Designing a minibinder against a Flavobacterium T9SS type A sorting domain-containing protein

The starting design was a 72-residue helical minibinder that laid its second helix across the target's strands, with its first helix beside an adjoining loop. All structures and binding outcomes here were computed from models of the complex, and none was measured.

Target sequence: YGYYYGGKTCAITVPGGTPEPTPVDFTRDAVSDSPLANEFTAVAYPNPFNDSFNLDIKGNHTAPVQVTVYDMMGRLLESNTITVDQANNTNIGANYPTGVYNVVVTQGEEVKMVRVVKQ

Starting binder sequence: SMYKRMLDEMMENLIRNFRRAPRRKIRIYIMLLESNFEVLSQYMSEEEYREAKRHYDELKPEMERRLREIAQ

On binder helix 2, Ile28, Met31 and Leu32 covered a largely hydrophobic patch formed by the target's Tyr70, Val104, Val111 and Met113. Binder Ser35 and Asn36 hydrogen-bonded to target Asn102, and Glu38 formed a salt bridge with target Arg115. The target's Met72–Met73 loop was held by Val39 and Leu40, together with Met6 and Glu9 from helix 1. Each step altered the best binder so far, the incumbent, and was compared with it.

1. Arg24Leu replaced a helix 2 arginine that grazed target Thr106 and Gly108. Computed binding went up, and this design became the incumbent. In a shifted pose, Leu24 lightly touched target Gly108 and Val111, binder Arg27 gained a hydrogen bond to the backbone of target Glu109, and Leu40 left target Met72. A nonpolar side chain probably suited the rim of the hydrophobic patch better.

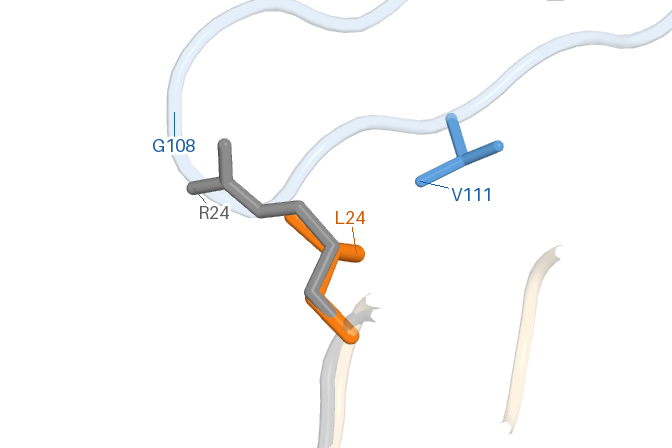
Arg24Leu near target Gly108 and Val111, with the old binder laid onto the new pose, the old side chain gray, the new one orange and target residues blue. These views use one predicted model apiece and draw its polar contacts as dashes; the text follows the consensus of the predictions, so the two can differ.

2. Phe18Tyr added a hydroxyl to a helix 1 residue with no steady target contact. Computed binding rose sharply, and the replacement was kept. Tyr18 made no lasting contact either, but the pose moved and binder Met10 settled against target Gly74. The effect may have been indirect, and the contacts did not explain its size.

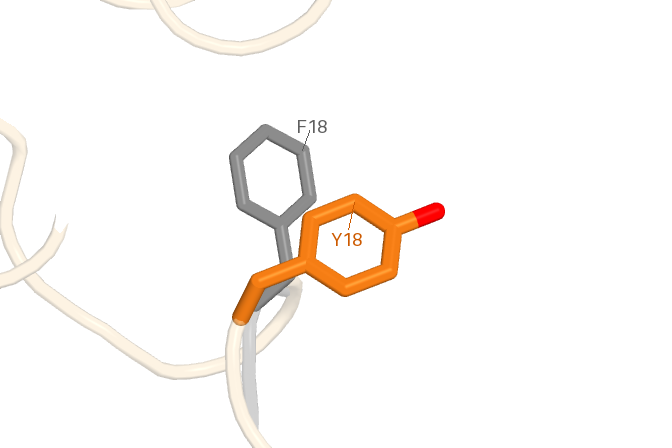
Phe18Tyr, with no target residue close enough to be drawn.

3. Tyr3His, Glu9Gln, Met11Phe and Ile15Gly were made together in helix 1. Of the old residues, only Glu9 reached the target, brushing Met73. The model judged the result more likely to bind, and the whole set was carried forward. Gln9 lay against target Met73, while the other new residues stayed clear of the target. Binder Asn13 gained a hydrogen bond to the Met73 backbone, Leu32 met target Met113 and Leu40 returned to Met72, although Met10 left Gly74 and Ser35 left Met113. A closer fit around the loop may have helped, but no single replacement could be credited.

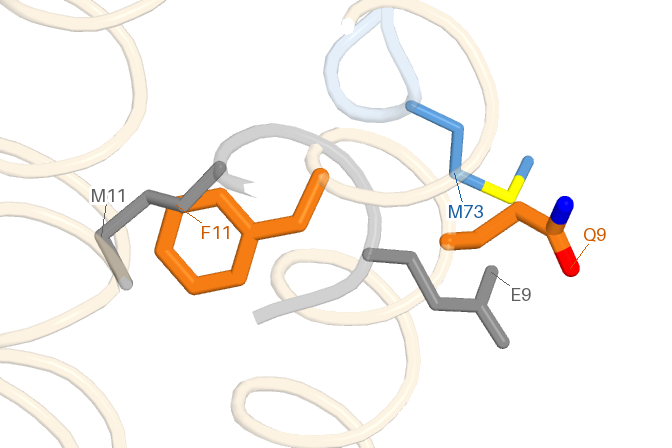
Glu9Gln and Met11Phe, shown with target Met73.

4. Leu24Arg restored the original arginine where leucine now rested on target Val111. Computed binding went down, and the incumbent stood. Arg24 hydrogen-bonded to target Gln66, which apparently did not make up for the lost nonpolar contact.

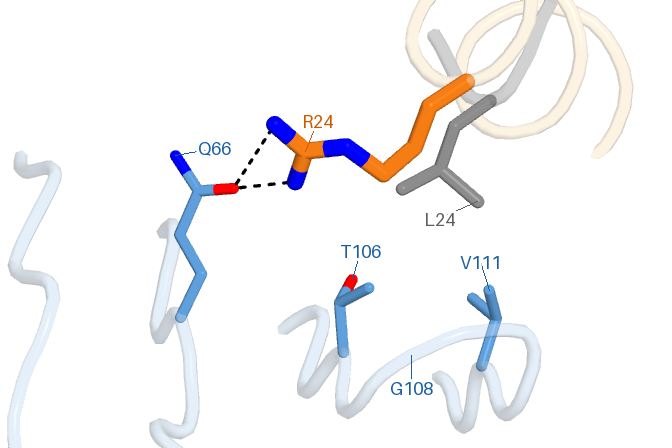
Leu24Arg among target Gln66, Thr106, Gly108 and Val111.

5. Leu24Ala shortened the same leucine at target Val111 to a methyl group. By the model, this design was less likely to bind, so Leu24 stayed. Ala24 had no steady target contact. Alongside the arginine results, this suggested that the position needed both nonpolar character and enough length to reach Val111.

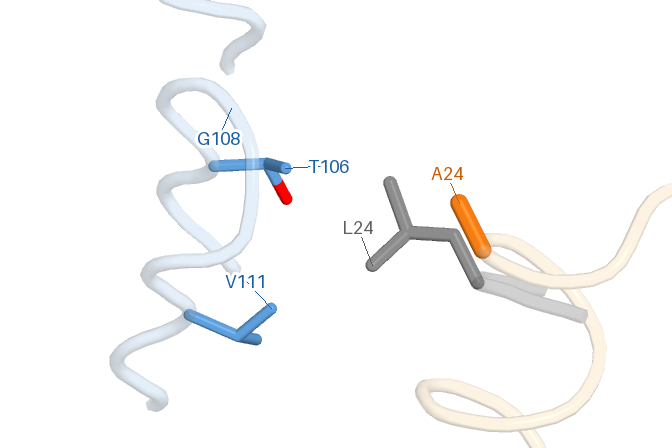
Leu24Ala beside target Thr106, Gly108 and Val111.

6. Leu32Trp enlarged a central helix 2 residue that sat against target Tyr70, Asn102 and Met113. Computed binding fell steeply, and the replacement was dropped. The model could not place the binder with confidence, so no new contacts could be read. The rigid indole was probably too bulky for the space leucine had filled.

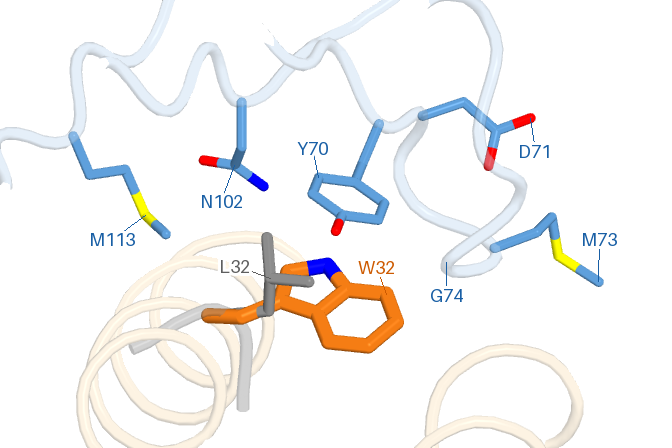
Leu32Trp with target Tyr70, Asp71, Met73, Gly74, Asn102 and Met113.

7. Gln9Lys, Leu14His, Ile28Glu and Glu38Leu spanned both helices. Gln9 had leaned on target Met73, Leu14 had grazed Gly74, Ile28 had covered Tyr70 and Val104, and Glu38 had paired with Arg115. The combination was much less likely to bind, by the model, and was set aside. Lys9 kept the Met73 contact, and new hydrogen bonds included His14 to the Gly74 backbone and Glu28 to Tyr70. However, Leu38 only skimmed Arg115, and binder Ser35 lost its backbone bond to that arginine. Placing a carboxylate on the hydrophobic patch and removing the salt bridge were plausible costs, though neither was tested alone.

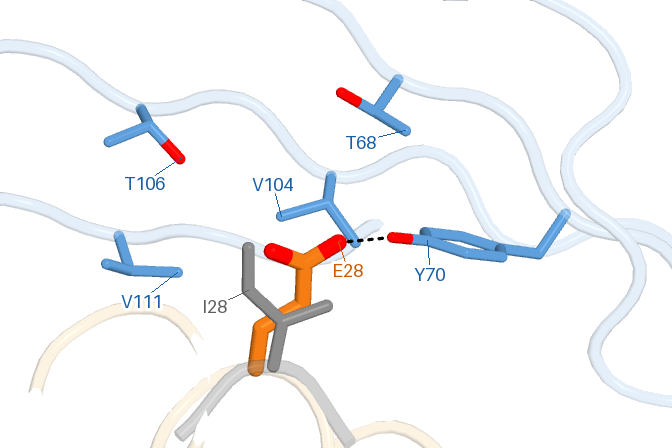
Ile28Glu near target Thr68, Tyr70, Val104, Thr106 and Val111.

8. Ile28Leu, Asn36Val, Glu38Val and Val39Leu all fell on helix 2. Ile28 had contacted target Tyr70 and Val104, and Asn36 had hydrogen-bonded to Asn102 and the Met72 backbone. Glu38 had supplied the Arg115 salt bridge, with Val39 lying against Met72 and Arg115. Computed binding dropped a long way, leaving the incumbent in place. No reliable pose emerged. Valine side chains can form neither hydrogen bonds nor salt bridges, which may have mattered, as may the altered shapes at positions 28 and 39.

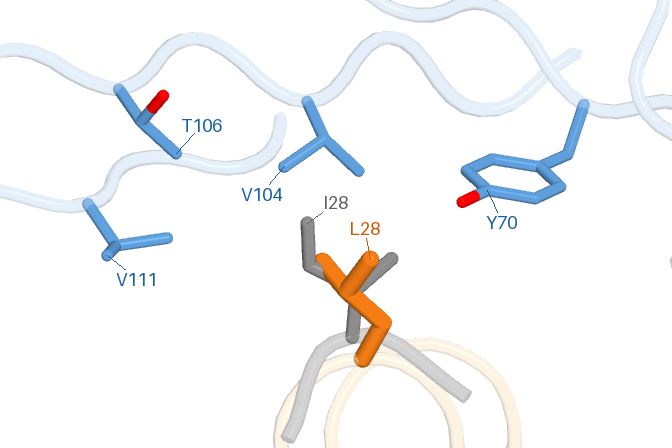
Ile28Leu with target Tyr70, Val104, Thr106 and Val111.

9. Lys25Tyr exchanged a helix 2 lysine that made glancing contact with target Tyr70. Computed binding held about level, and Lys25 was retained. Tyr25 hydrogen-bonded to target Gln66, but such a bond at the edge of the site probably gained little over bonding to water.

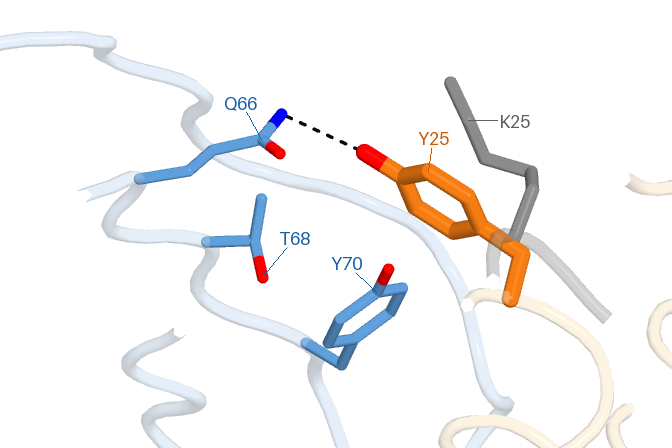
Lys25Tyr near target Gln66, Thr68 and Tyr70.

10. Leu32Ala trimmed the leucine lodged among target Tyr70, Asn102 and Met113. The model rated the design far less likely to bind, and it was discarded. Ala32 lost Tyr70 and scarcely reached the others, although binder Arg23 gained a salt bridge with target Glu109. With tryptophan also strongly disfavored, the site appeared to need a side chain of about leucine's size.

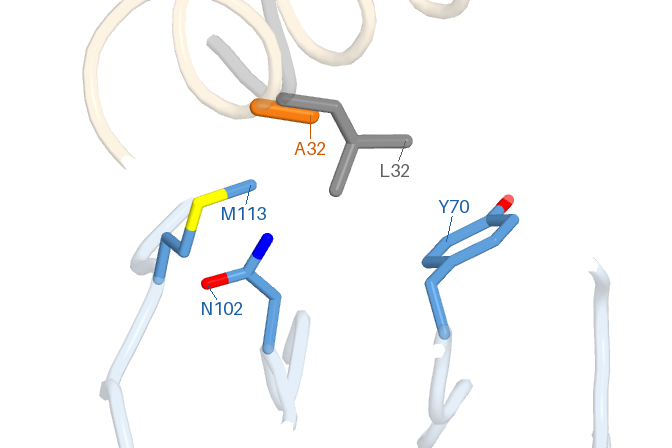
Leu32Ala facing target Tyr70, Asn102 and Met113.

11. Ser35Asp put a negative charge on helix 2, where serine had hydrogen-bonded to target Asn102 and Arg115, also engaging the latter through its backbone. There was little change in computed binding, and the incumbent remained. Asp35 formed a salt bridge with Arg115 and touched Met113. The charge pair seemed to be an even trade for serine's hydrogen bonds.

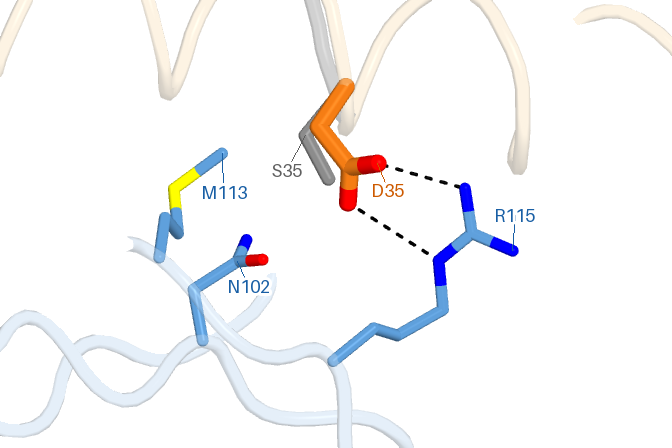
Ser35Asp with target Asn102, Met113 and Arg115.

12. Leu14Tyr, Met31Ile, Ser35Gln and Glu38Gln came next. Leu14 had brushed target Gly74, Met31 had covered Val111 and Met113, Ser35 had bonded to Asn102 and Arg115, and Glu38 had paired with Arg115. Computed binding went down heavily, and none was kept. Tyr14 bonded to the Gly74 backbone, Ile31 added target Phe26 to the methionine's contacts, and binder Arg23 paired with target Glu109. But Gln35 merely rested on Met113, Gln38 had no steady partner, and binder Met6, Met10 and Asn13 lost loop contacts. Weaker holds on Arg115 and the loop may together have outweighed the additions.

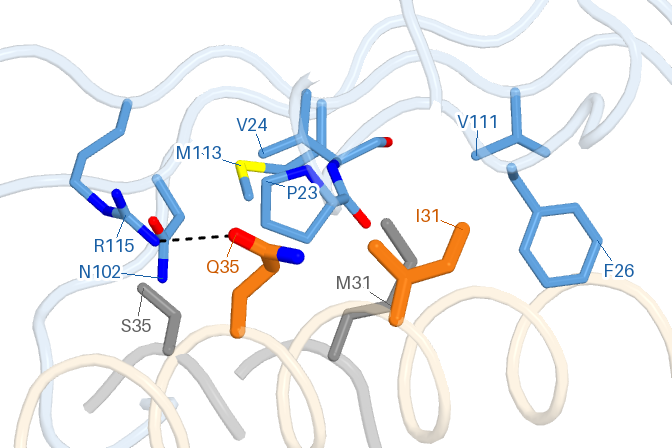
Ser35Gln and Met31Ile with target Pro23, Val24, Phe26, Asn102, Val111, Met113 and Arg115.

13. Gln9Trp, Met10Trp, Met31Ile and Asn36Gln were combined. Gln9 and Met10 had flanked target Met73, Met31 had lain over Val111 and Met113, and Asn36 had linked Met72 and Asn102. This design was much less likely to bind in the model and went no further. Ile31 and Gln36 kept their predecessors' contacts, Trp9 only grazed Met73, and Trp10 bonded to the Met72 backbone while touching Met73 and Gly74. The pose shifted, moving binder Ile28 from target Tyr70 to Thr106, Leu32 off Met113 and Asn13 off Met73. The large rings may have displaced the binder, though their role was not isolated.

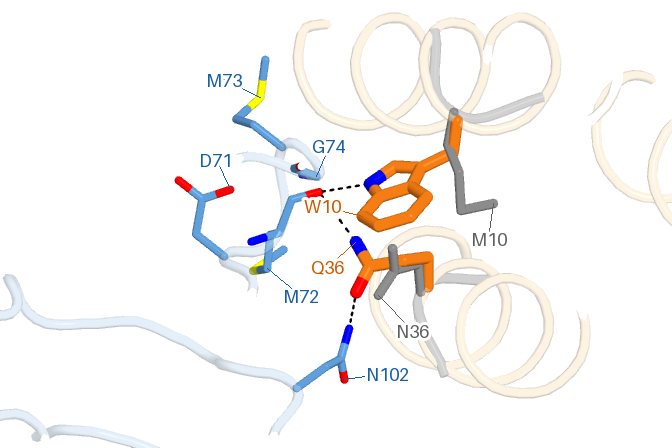
Asn36Gln and Met10Trp near target Asp71, Met72, Met73, Gly74 and Asn102, with the old binder laid onto the new pose.

14. Met6Glu introduced a charge where the helix 1 methionine had nestled against target Met72 and Met73. The design was about as likely to bind, by the model, and was not adopted. The pose shifted, and Glu6 retained contact with Met73 only. Contact with Met72 from this position therefore looked dispensable.

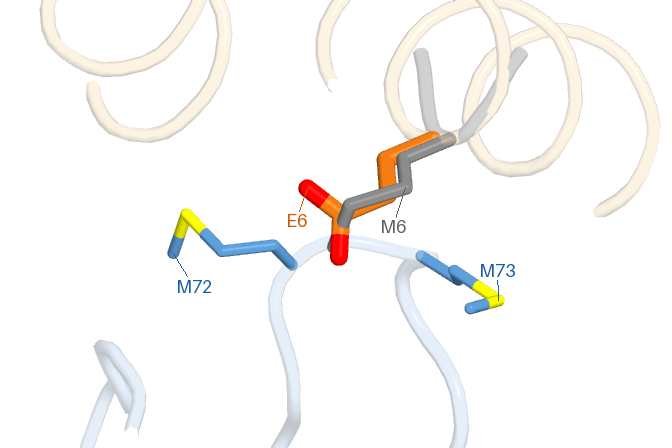
Met6Glu beside target Met72 and Met73.

15. Asn13Gln lengthened the helix 1 amide that hydrogen-bonded to the backbone of target Met73. Computed binding was essentially unchanged, so Asn13 stayed. Gln13 bonded to the neighboring Gly74 backbone instead, suggesting that either anchor on the loop served.

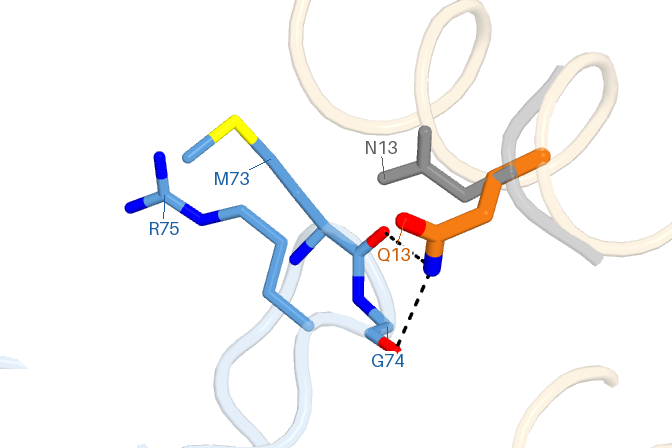
Asn13Gln near target Met73, Gly74 and Arg75.

16. His3Phe, Gln9Glu, Phe11Lys and Ser35Asn were made together. His3 and Phe11 had no steady target contact, Gln9 had touched target Met73, and Ser35 had bonded to Asn102 and Arg115. A large fall in computed binding followed, and the incumbent was kept. Phe3 and Lys11 stayed off the target, Glu9 moved to Gly74, and Asn35 lay on Met113 without serine's hydrogen bonds. Binder Met6, Met10 and Asn13 also lost loop contacts. The losses resembled those of step 12, but again could not be assigned to one replacement.

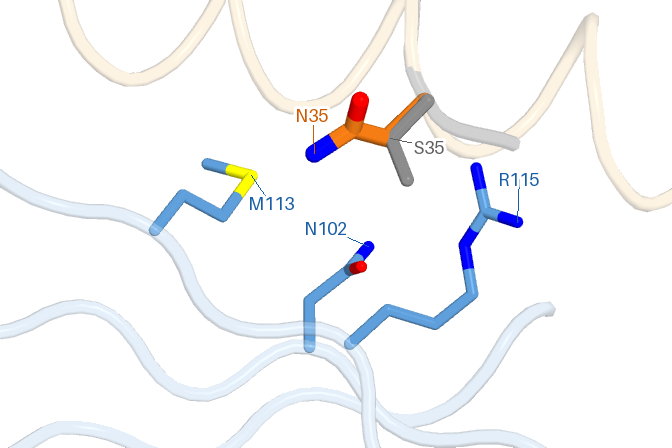
Ser35Asn with target Asn102, Met113 and Arg115.

The best design overall came from step 3 and carried Tyr3His, Glu9Gln, Met11Phe, Ile15Gly, Phe18Tyr and Arg24Leu. Its modelled interface was confident, and its computed binding was far above that of the start.

Final binder sequence: SMHKRMLDQMFENLGRNYRRAPRLKIRIYIMLLESNFEVLSQYMSEEEYREAKRHYDELKPEMERRLREIAQ

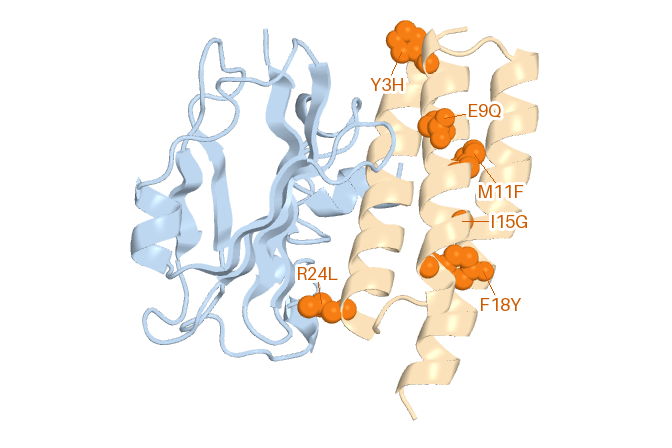
The whole final complex, with the target pale blue, the binder pale orange and side chains that differ from the start as orange spheres.

The predictions favored a binder with aliphatic side chains over the target's strands: leucine at 32 against Tyr70, Asn102 and Met113, and leucine at 24 reaching Val111. Binder Ile28 and Met31 completed that surface, though neither was varied alone. Beside it, the favored arrangement had serine or aspartate at 35 and glutamate at 38 facing target Arg115, with Asn36 bonding to Asn102 and the Met72 backbone. Binder Val39, Leu40 and helix 1 enclosed the methionine loop, where either amide at 13 served and position 6 tolerated a charge. Tyrosine at 18 was strongly preferred to phenylalanine despite making no steady contact.

The clearest things to avoid, by these predictions, were much larger or smaller residues at 32 and arginine or alanine at 24. Combinations that gave up polar bonds to target Arg115, put a charge at 28 or crowded the loop with tryptophans were also disfavored, even where new hydrogen bonds appeared.